Nanobody edits against a bacterial polymer-forming cytoskeletal protein

The target is a polymer-forming cytoskeletal protein from Sphingomonas, possibly one domain of it: MQVVRGNVEGPITLEADTVLRGNVMGDVTVRPGCRLELRGNVMGDVVLEGNATARIKGNLMGDVVQAR

The starting binder is a nanobody, numbered here sequentially along the chain: EVQLLESGGGLVQAGDSLRLSCAASGRTSSIKVMGWFRQAPGKEREFVAAIRWSGGTTYYADSVKGRFTISRDNAKNTVYLQMNSLKPEDTAIYYCAALLREYDPDTPKSLSSVYWGQGTQVTVSS

Backbone model:
Amino acid sequence: MQVVRGNVEGPITLEADTVLRGNVMGDVTVRPGCRLELRGNVMGDVVLEGNATARIKGNLMGDVVQAR
Amino acid sequence: EVQLLESGGGLVQAGDSLRLSCAASGRTSSIKVMGWFRQAPGKEREFVAAIRWSGGTTYYADSVKGRFTISRDNAKNTVYLQMNSLKPEDTAIYYCAALLREYDPDTPKSLSSVYWGQGTQVTVSS
Repeated sequence: MQVVRGNVEGPITLEADTVLRGNVMGDVTVRPGCRLELRGNVMGDVVLEGNATARIKGNLMGDVVQAR
Repeated sequence: EVQLLESGGGLVQAGDSLRLSCAASGRTSSIKVMGWFRQAPGKEREFVAAIRWSGGTTYYADSVKGRFTISRDNAKNTVYLQMNSLKPEDTAIYYCAALLREYDPDTPKSLSSVYWGQGTQVTVSS
């Protein structure tokens, strides 16, 4: 389990189970097998790959998008 | 591409109101979300408020809930931030931001991109 704080400009790809408490200005891609708990702010989409999951507790201003 | 032009900043006293505007031009049909961030001296840029272009869902940082209201005018491709009950800690450069649907030829999937305005200064004196 990793925790992401602070600001991330541009897209980020999450390759582990993650709690996101910071701000992301861009898309957040979640790799297969990973779980996202969004507590911060994302101005972007959450892109779920494979069986990735997301729990939206913060502000997701874009959409949740399922990738292949 | 989209260009974002902010206006409405200025110097006011605590308790006053200001209204910021941000007009978008260019690829405006691809806009998904517009909103506002701010950056105070010596601090990181922080989220303030955003509104989805379709449906009009709004989002606010806890520090501004109840005082700030975001709204939009679809015909003018413009977003507004009504700032009431201003406090000295609201002093910052306010940046308009837009999230657009993009295609990135370096990836196999469509992506979104964030575009920024130049910023407008809001100063709240005590």

Every structure, gain, loss and tie described below is a computed estimate, not a measurement.

The first round makes the edit Tyr59→Arg in CDR2. In the parent, the best design so far, Tyr59 packs on the target's Asn59, Leu60 and Met61, and its side chain hydrogen-bonds to the backbone of Leu60. The Arg59 variant is predicted to be a far weaker binder than the parent, which is kept. Arg59 bonds to the target's Asn59 and still packs there and on Met61, but it loses Leu60, and the binder's Phe47 loses Met61. Probably a charged, flexible chain replaces a flat aromatic poorly here.

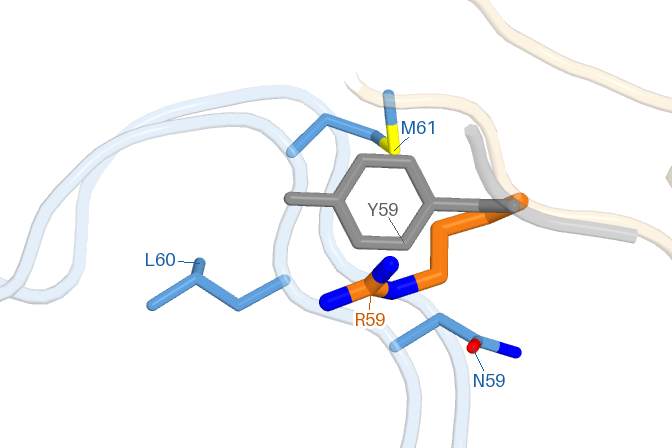
Tyr59→Arg, with the old side chain in gray, the new one in orange and the target's Asn59, Leu60 and Met61 in blue. These views use one predicted model apiece and draw its polar contacts as dashes; only those that persist from model to model count as bonds in the text.

The next edit is Val33→Asn in CDR1. Val33 packs on the target's Met43 and Met61. The interface is predicted to be about as good as the parent's, and the parent stays. Asn33 gives up that packing, and its side chain hydrogen-bonds to the backbone of Met43 instead. The new polar contact may roughly repay the lost greasy one.

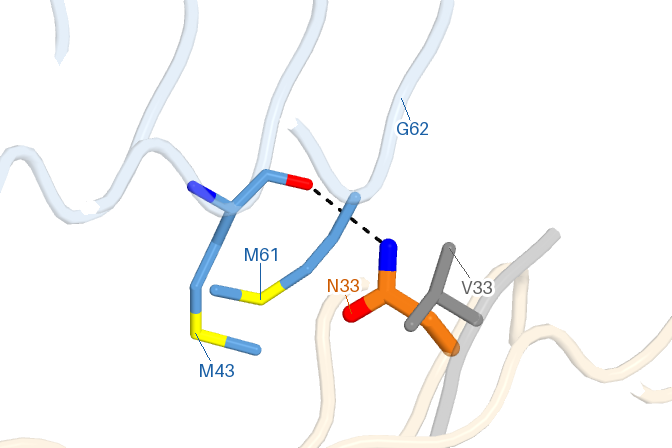
Val33→Asn beside the target's Met43, Met61 and Gly62.

Now Val114→Leu, in CDR3, where Val114 packs on the target's Met25. Benchmarked against the parent, the variant is predicted to rank about level, so nothing is carried forward. Leu114 packs on both Met25 and Met43, and the binder's Leu111 gains Val65, while its Ala97 lets go of Met43. The larger side chain seems to rearrange the greasy contacts more than add to them.

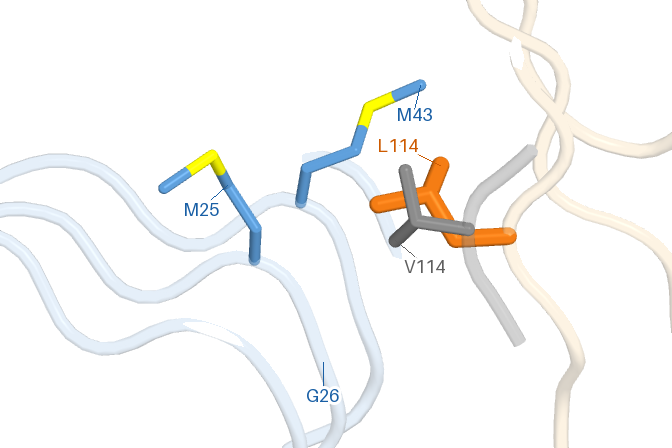
Val114→Leu near the target's Met25, Gly26 and Met43.

Ser112→Lys follows, also in CDR3. Ser112 hydrogen-bonds to the target's Asp27 and Asp45. In the Lys112 variant, recognition of the target is predicted to be essentially intact, and the parent stays. Lys112 makes no steady contact, despite the two acids nearby. Opposite charge alone evidently does not secure a salt bridge in the model, and the serine's bonds appear dispensable.

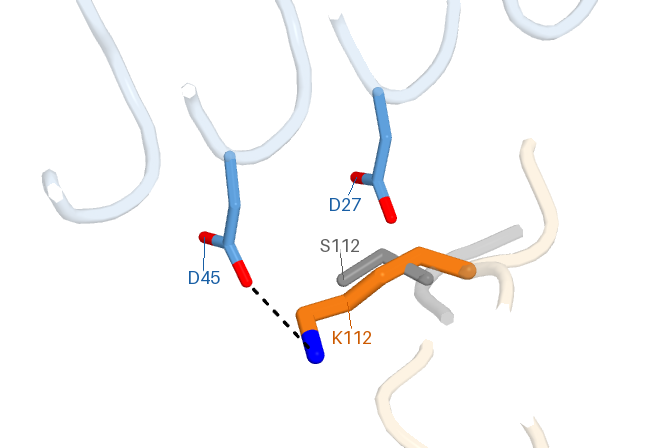
Ser112→Lys near the target's Asp27 and Asp45.

This round pairs Val33→Asp with Ser112→Lys. In the parent, Val33 packs on the target's Met43 and Met61, and Ser112 bonds to Asp27 and Asp45. The pair is predicted to be a far weaker binder than the parent. No reliable placement comes out of the model, so there are no new contacts to read. Since Ser112→Lys alone is neutral on this same parent, suspicion falls on Asp33: a negative charge probably suits neither the methionines nor the acids close by.

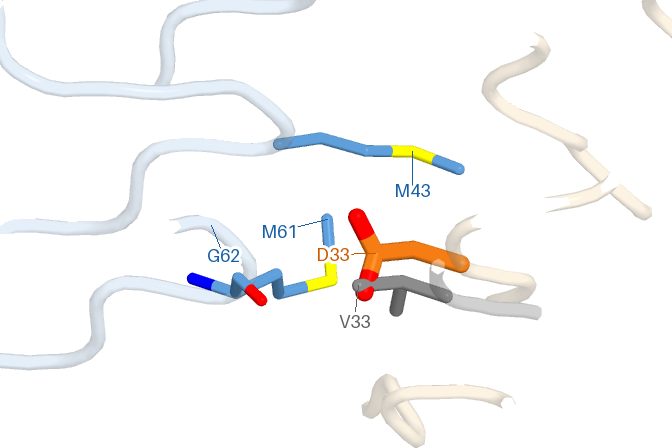
Val33→Asp beside the target's Met43, Met61 and Gly62.

Arg52→Gly, in CDR2, comes together with Ser112→Ala. The side chain of Arg52 hydrogen-bonds to the backbone of the target's Met61 and Gly62 and forms a salt bridge with Asp63; Ser112 bonds to Asp27 and Asp45. The interface is predicted to be much worse than the parent's. Gly52 holds nothing steadily and Ala112 only grazes Asp27. The binder's Lys32 also loses both its salt bridges, to Asp45 and Asp63, and Leu99 loses Gly44, though Arg101 gains a salt bridge with Asp27. Losing so many polar contacts is the likely reason, but the two edits are not separated.

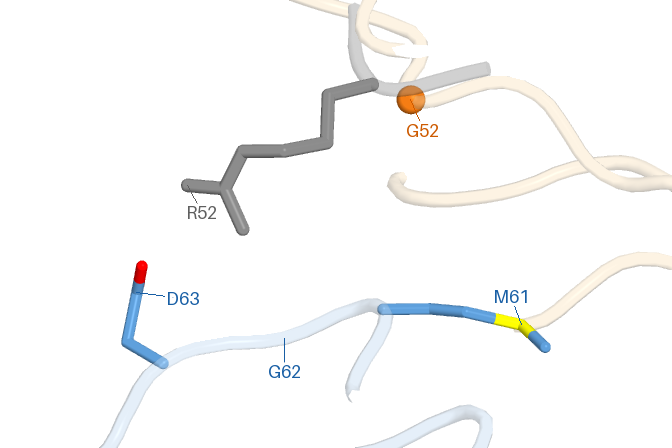
Arg52→Gly near the target's Met61, Gly62 and Asp63.

Position 114 returns with Val114→Trp. In the parent, Val114 packs on the target's Met25. Benchmarked against the parent, Trp114 is predicted to rank far lower. It leaves Met25 for Met43, packing there and hydrogen-bonding to its backbone. Phe47 gains Met43 too, but the binder's Val33, Ala97 and Leu99 all lose it. The bulky ring probably crowds out its neighbors.

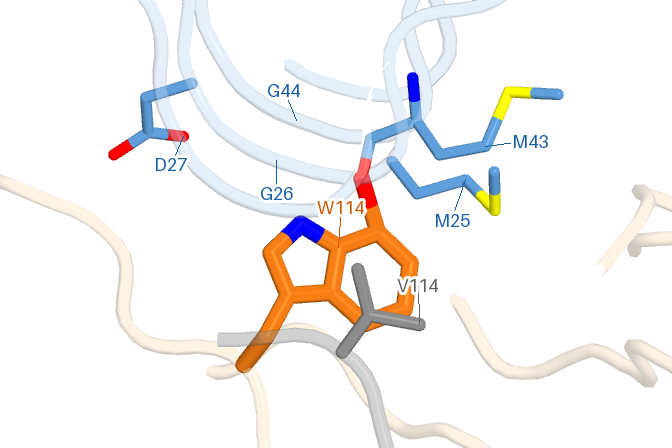
Val114→Trp near the target's Met25, Gly26, Asp27, Met43 and Gly44.

Next is Lys32→His in CDR1. Lys32 forms salt bridges with the target's Asp45 and Asp63. Recognition is predicted to be about as good as the parent's, and the parent stays. His32 keeps only a hydrogen bond to Asp63. A polar side chain that still reaches one acid may be enough here.

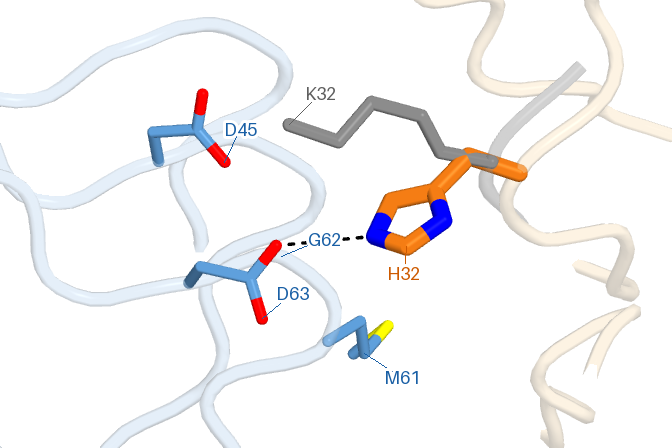
Lys32→His near the target's Asp45, Met61, Gly62 and Asp63.

Tyr59→Met tests a greasy, non-aromatic side chain where Tyr59 packs on the target's Asn59, Leu60 and Met61 and bonds to the backbone of Leu60. The variant is predicted to be a weaker binder than the parent. The whole binder shifts: Met59 packs on Asn41, Met43, Asn59 and Met61, and Arg45 gains Glu9, but Lys32 loses Asp63, and both Phe47 and Ala50 lose Met61. Methionine cannot supply tyrosine's hydroxyl or its ring, which may be why the original placement is not held.

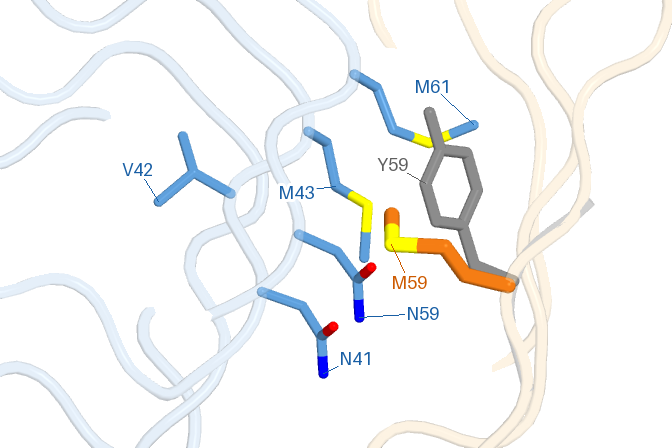
Tyr59→Met, with the old binder laid onto the new pose, near the target's Asn41, Val42, Met43, Asn59 and Met61.

Two CDR3 edits come together: Arg101→Lys and Ser110→Thr. Neither old residue touches the target steadily. The interface is predicted to be better than the parent's, so both edits carry forward into a new parent. Lys101 now forms salt bridges with the target's Asp27 and Asp45, while Thr110 still touches nothing steadily. The new charge pairing is a plausible reason, but the edits were not tried apart, and the contacts do not explain why lysine settles where arginine, equally positive, did not.

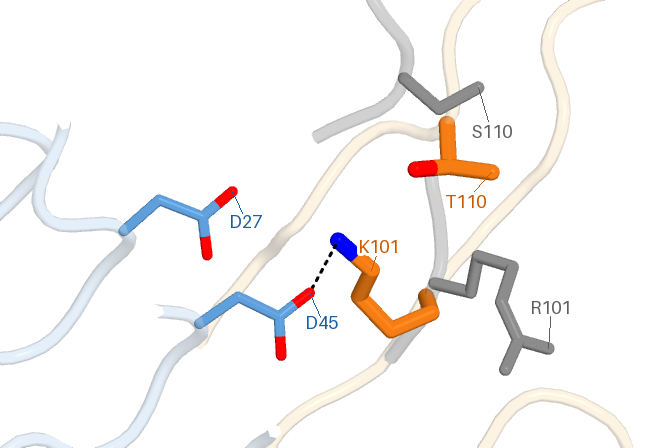
Arg101→Lys and Ser110→Thr near the target's Asp27 and Asp45.

On this new parent, Val33→Phe is paired with Met34→Ala, both in CDR1. Val33 packs on the target's Met43 and Met61; Met34 makes only slight contact with Met43. Benchmarked against the parent, the pair is predicted to rank far lower. Phe33 keeps both methionines and adds Gly62, and Ala34 is as marginal as Met34 was. Around them, however, Phe47 loses Asn41, Arg52 loses the backbone of Gly62 and Tyr59 loses Asn59, while Arg45 gains a salt bridge with Glu9. Phenylalanine's bulk may be disturbing its neighbors, though the pair leaves this unproven.

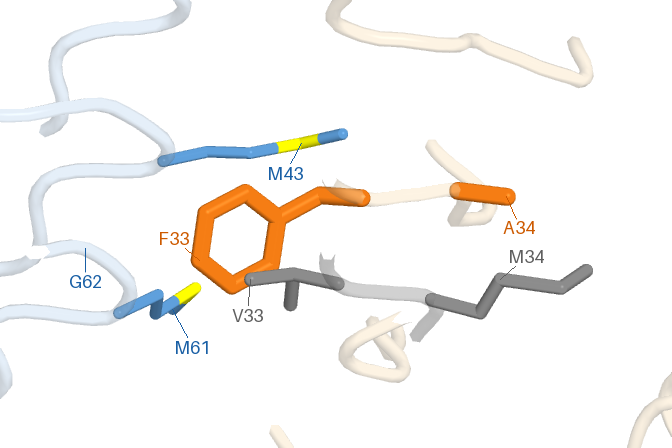
Val33→Phe and Met34→Ala near the target's Met43, Met61 and Gly62.

Arg52→Tyr and Tyr59→Pro change two CDR2 residues at once. Arg52 holds the backbone of the target's Met61 and Gly62 and the charge of Asp63; Tyr59 packs on Asn59, Leu60 and Met61 and bonds to the backbone of Leu60. Recognition is predicted to be far poorer than the parent's. Tyr52 packs on Met61 and bonds to the backbone of Leu60, but Pro59 keeps only Asn59. Lys101 picks up Asp63, yet Lys32 loses Asp45 and Val114 loses Met25. The new tyrosine has no charge to offer Asp63, a likely part of the cost; the shares of the two edits are unknown.

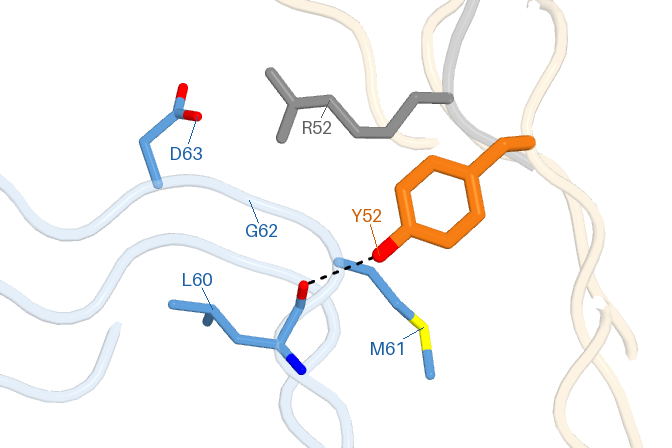
Arg52→Tyr near the target's Leu60, Met61, Gly62 and Asp63.

Met34→Leu in CDR1 joins Ala97→Leu in CDR3. Met34 makes slight contact with the target's Met43, and Ala97 packs on it. The double variant is predicted to be neither stronger nor weaker than the parent, which stays. Leu97 packs on Met25 as well as Met43, Leu34 has no steady contact, and Phe37 and Trp116 gain Asn23 and Glu9. The contacts do not show why these additions bring no benefit.

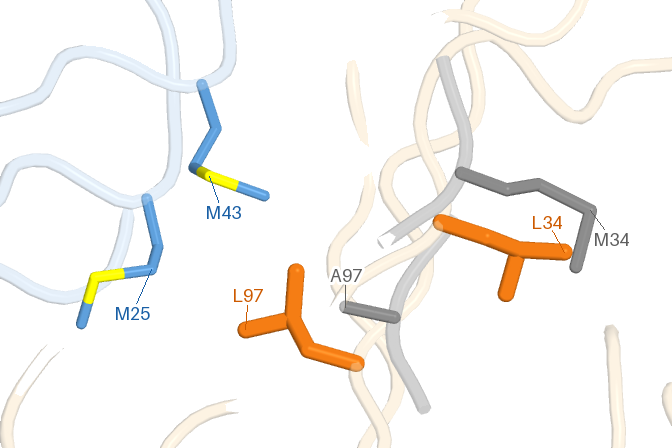
Met34→Leu and Ala97→Leu near the target's Met25 and Met43.

Val33→Ile is the smallest change yet at a residue that packs on the target's Met43 and Met61. The interface is predicted to be about equal to the parent's, and the parent stays. Ile33 packs on the same two methionines, as one might expect from so similar a side chain.

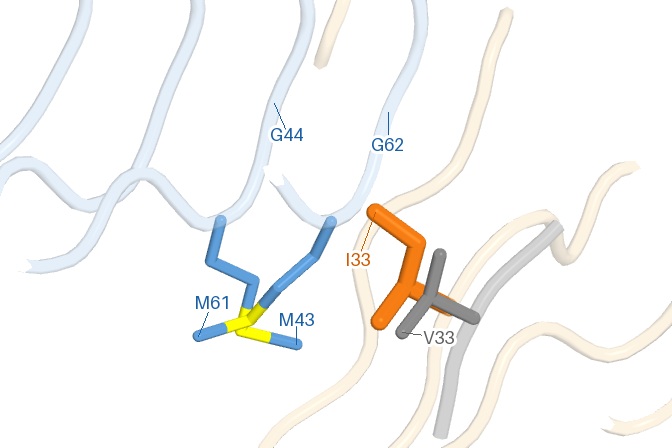
Val33→Ile near the target's Met43, Gly44, Met61 and Gly62.

Lys32→Leu removes the charge that bridges to the target's Asp45 and Asp63. Benchmarked against the parent, the variant is predicted to rank lower. Leu32 makes no steady contact; a greasy side chain has little to offer two acids.

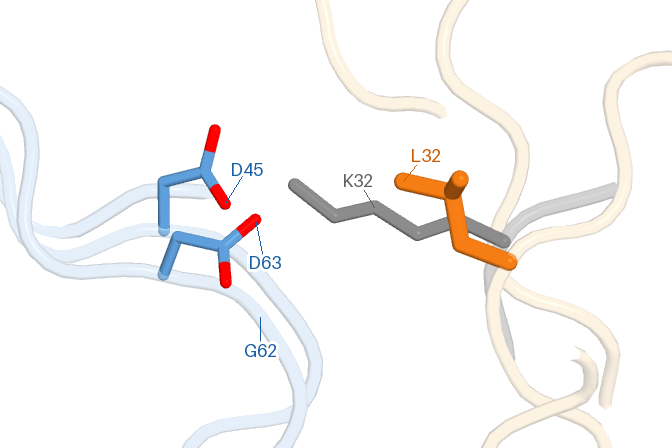
Lys32→Leu near the target's Asp45, Gly62 and Asp63.

Arg52→Asn is tried alone. Arg52 bonds to the backbone of the target's Met61 and Gly62 and pairs with Asp63. Recognition is predicted to be poorer than the parent's. Asn52 keeps only the bond to the backbone of Met61, probably because it is shorter, and it has no charge for Asp63.

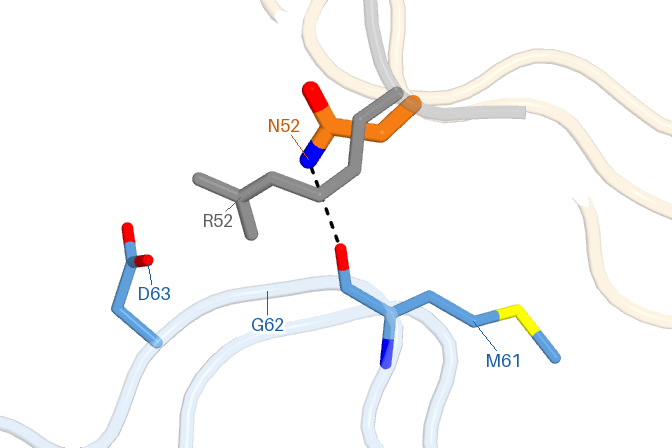
Arg52→Asn near the target's Met61, Gly62 and Asp63.

Leu99→Tyr is in CDR3, where Leu99 packs on the target's Met43 and Gly44. The variant is predicted to be a stronger binder than the parent, and Tyr99 carries forward into a new parent. It keeps both contacts, packs on Asp27 too, and hydrogen-bonds to Asp27, Asp45 and the backbone of Asp45. Tyrosine probably suits this spot by offering a ring to the methionine and a hydroxyl to the polar surroundings.

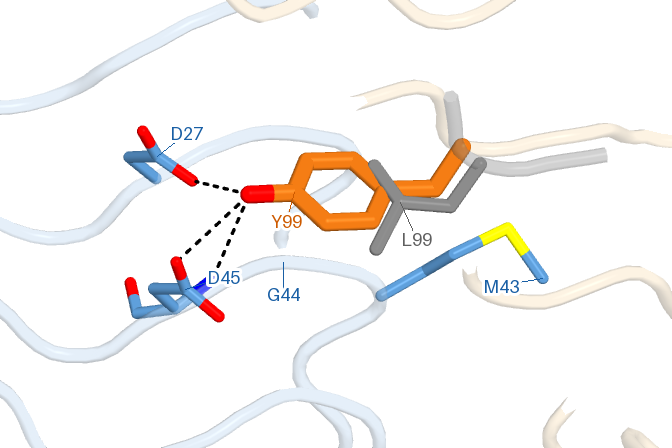
Leu99→Tyr near the target's Asp27, Met43, Gly44 and Asp45.

Lys32→Arg is combined with Val33→Ile. Lys32 bridges to the target's Asp45 and Asp63, and Val33 packs on Met43 and Met61. The interface is predicted to be about equal to the parent's, which stays. Arg32 keeps Asp63 but not Asp45, Ile33 packs as valine did, and Tyr99 loses its bond to the backbone of Asp45. Keeping the positive charge may be what limits the damage.

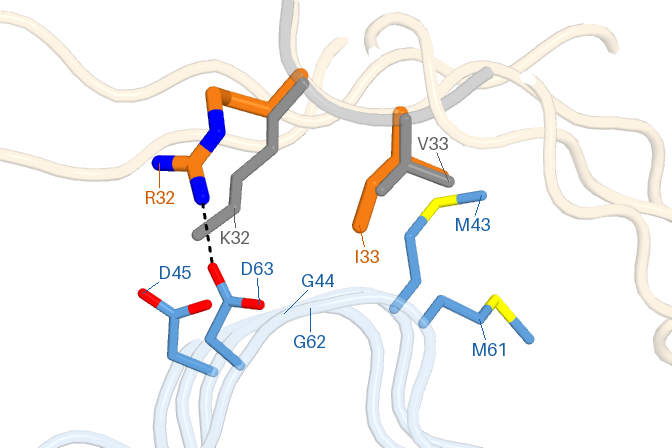
Lys32→Arg and Val33→Ile near the target's Met43, Gly44, Asp45, Met61, Gly62 and Asp63.

The last round pairs Val33→Phe with Lys101→Arg. Val33 packs on the target's Met43 and Met61; Lys101 bridges to Asp27 and Asp45. Benchmarked against the parent, the pair is predicted to rank far lower. Phe33 adds Gly44 to its packing and Arg101 keeps both salt bridges, but Ala97 and Tyr99 lose Met43, and Tyr99 also loses the backbone of Asp45. Bulk at position 33 is again the likelier suspect, though not an isolated one.

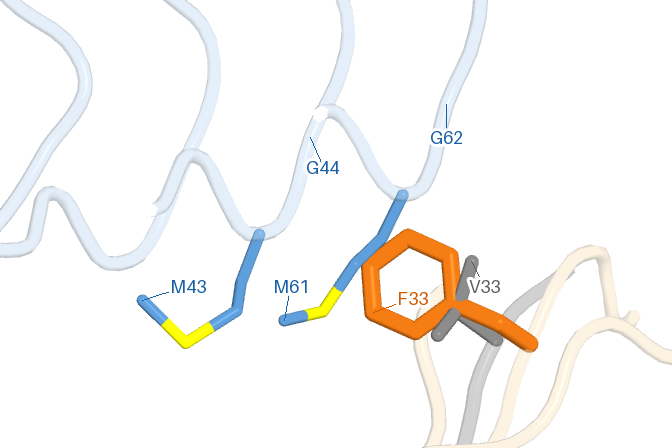
Val33→Phe near the target's Met43, Gly44, Met61 and Gly62.

The overall best is therefore the parent of that last round, carrying Leu99→Tyr, Arg101→Lys and Ser110→Thr, and predicted to bind far better than the start: EVQLLESGGGLVQAGDSLRLSCAASGRTSSIKVMGWFRQAPGKEREFVAAIRWSGGTTYYADSVKGRFTISRDNAKNTVYLQMNSLKPEDTAIYYCAAYLKEYDPDTPKTLSSVYWGQGTQVTVSS

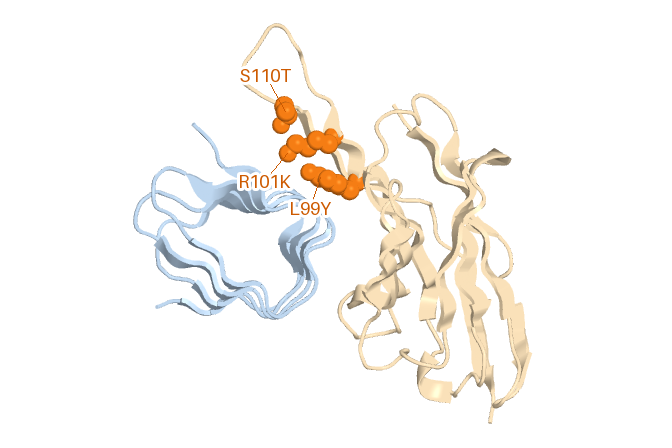
The whole final complex, with the target in pale blue, the binder in pale orange and the side chains that differ from the start as orange spheres.

What this target seems to want is a binder that covers its methionines, Met25, Met43 and Met61, while answering the acids Asp27, Asp45 and Asp63. The predictions favor a polar side chain that can reach an acid at position 32: lysine, histidine and, alongside Ile33, arginine all hold up, while leucine does not. At 52 they favor arginine, which combines charge with backbone contacts; asparagine alone is worse, and glycine and tyrosine appear only in poor pairs. At 59 they favor tyrosine over arginine or methionine, with proline tried only in a poor pair.

Position 33 suits valine or isoleucine and tolerates asparagine; aspartate and phenylalanine are best avoided, though both were tested only in pairs. Position 114 accepts valine or leucine but not tryptophan. At 99, tyrosine is favored over leucine for joining packing to hydrogen bonds. Lysine at 101 looks useful, but its gain arrived with Thr110 and cannot be assigned to it alone. Position 112 seems forgiving, since lysine there costs nothing noticeable. The broader lesson is to match charge to the acids, keep side chains near the methionines modest unless they also find polar partners, and judge an edit by what its neighbors lose as well as by what it gains.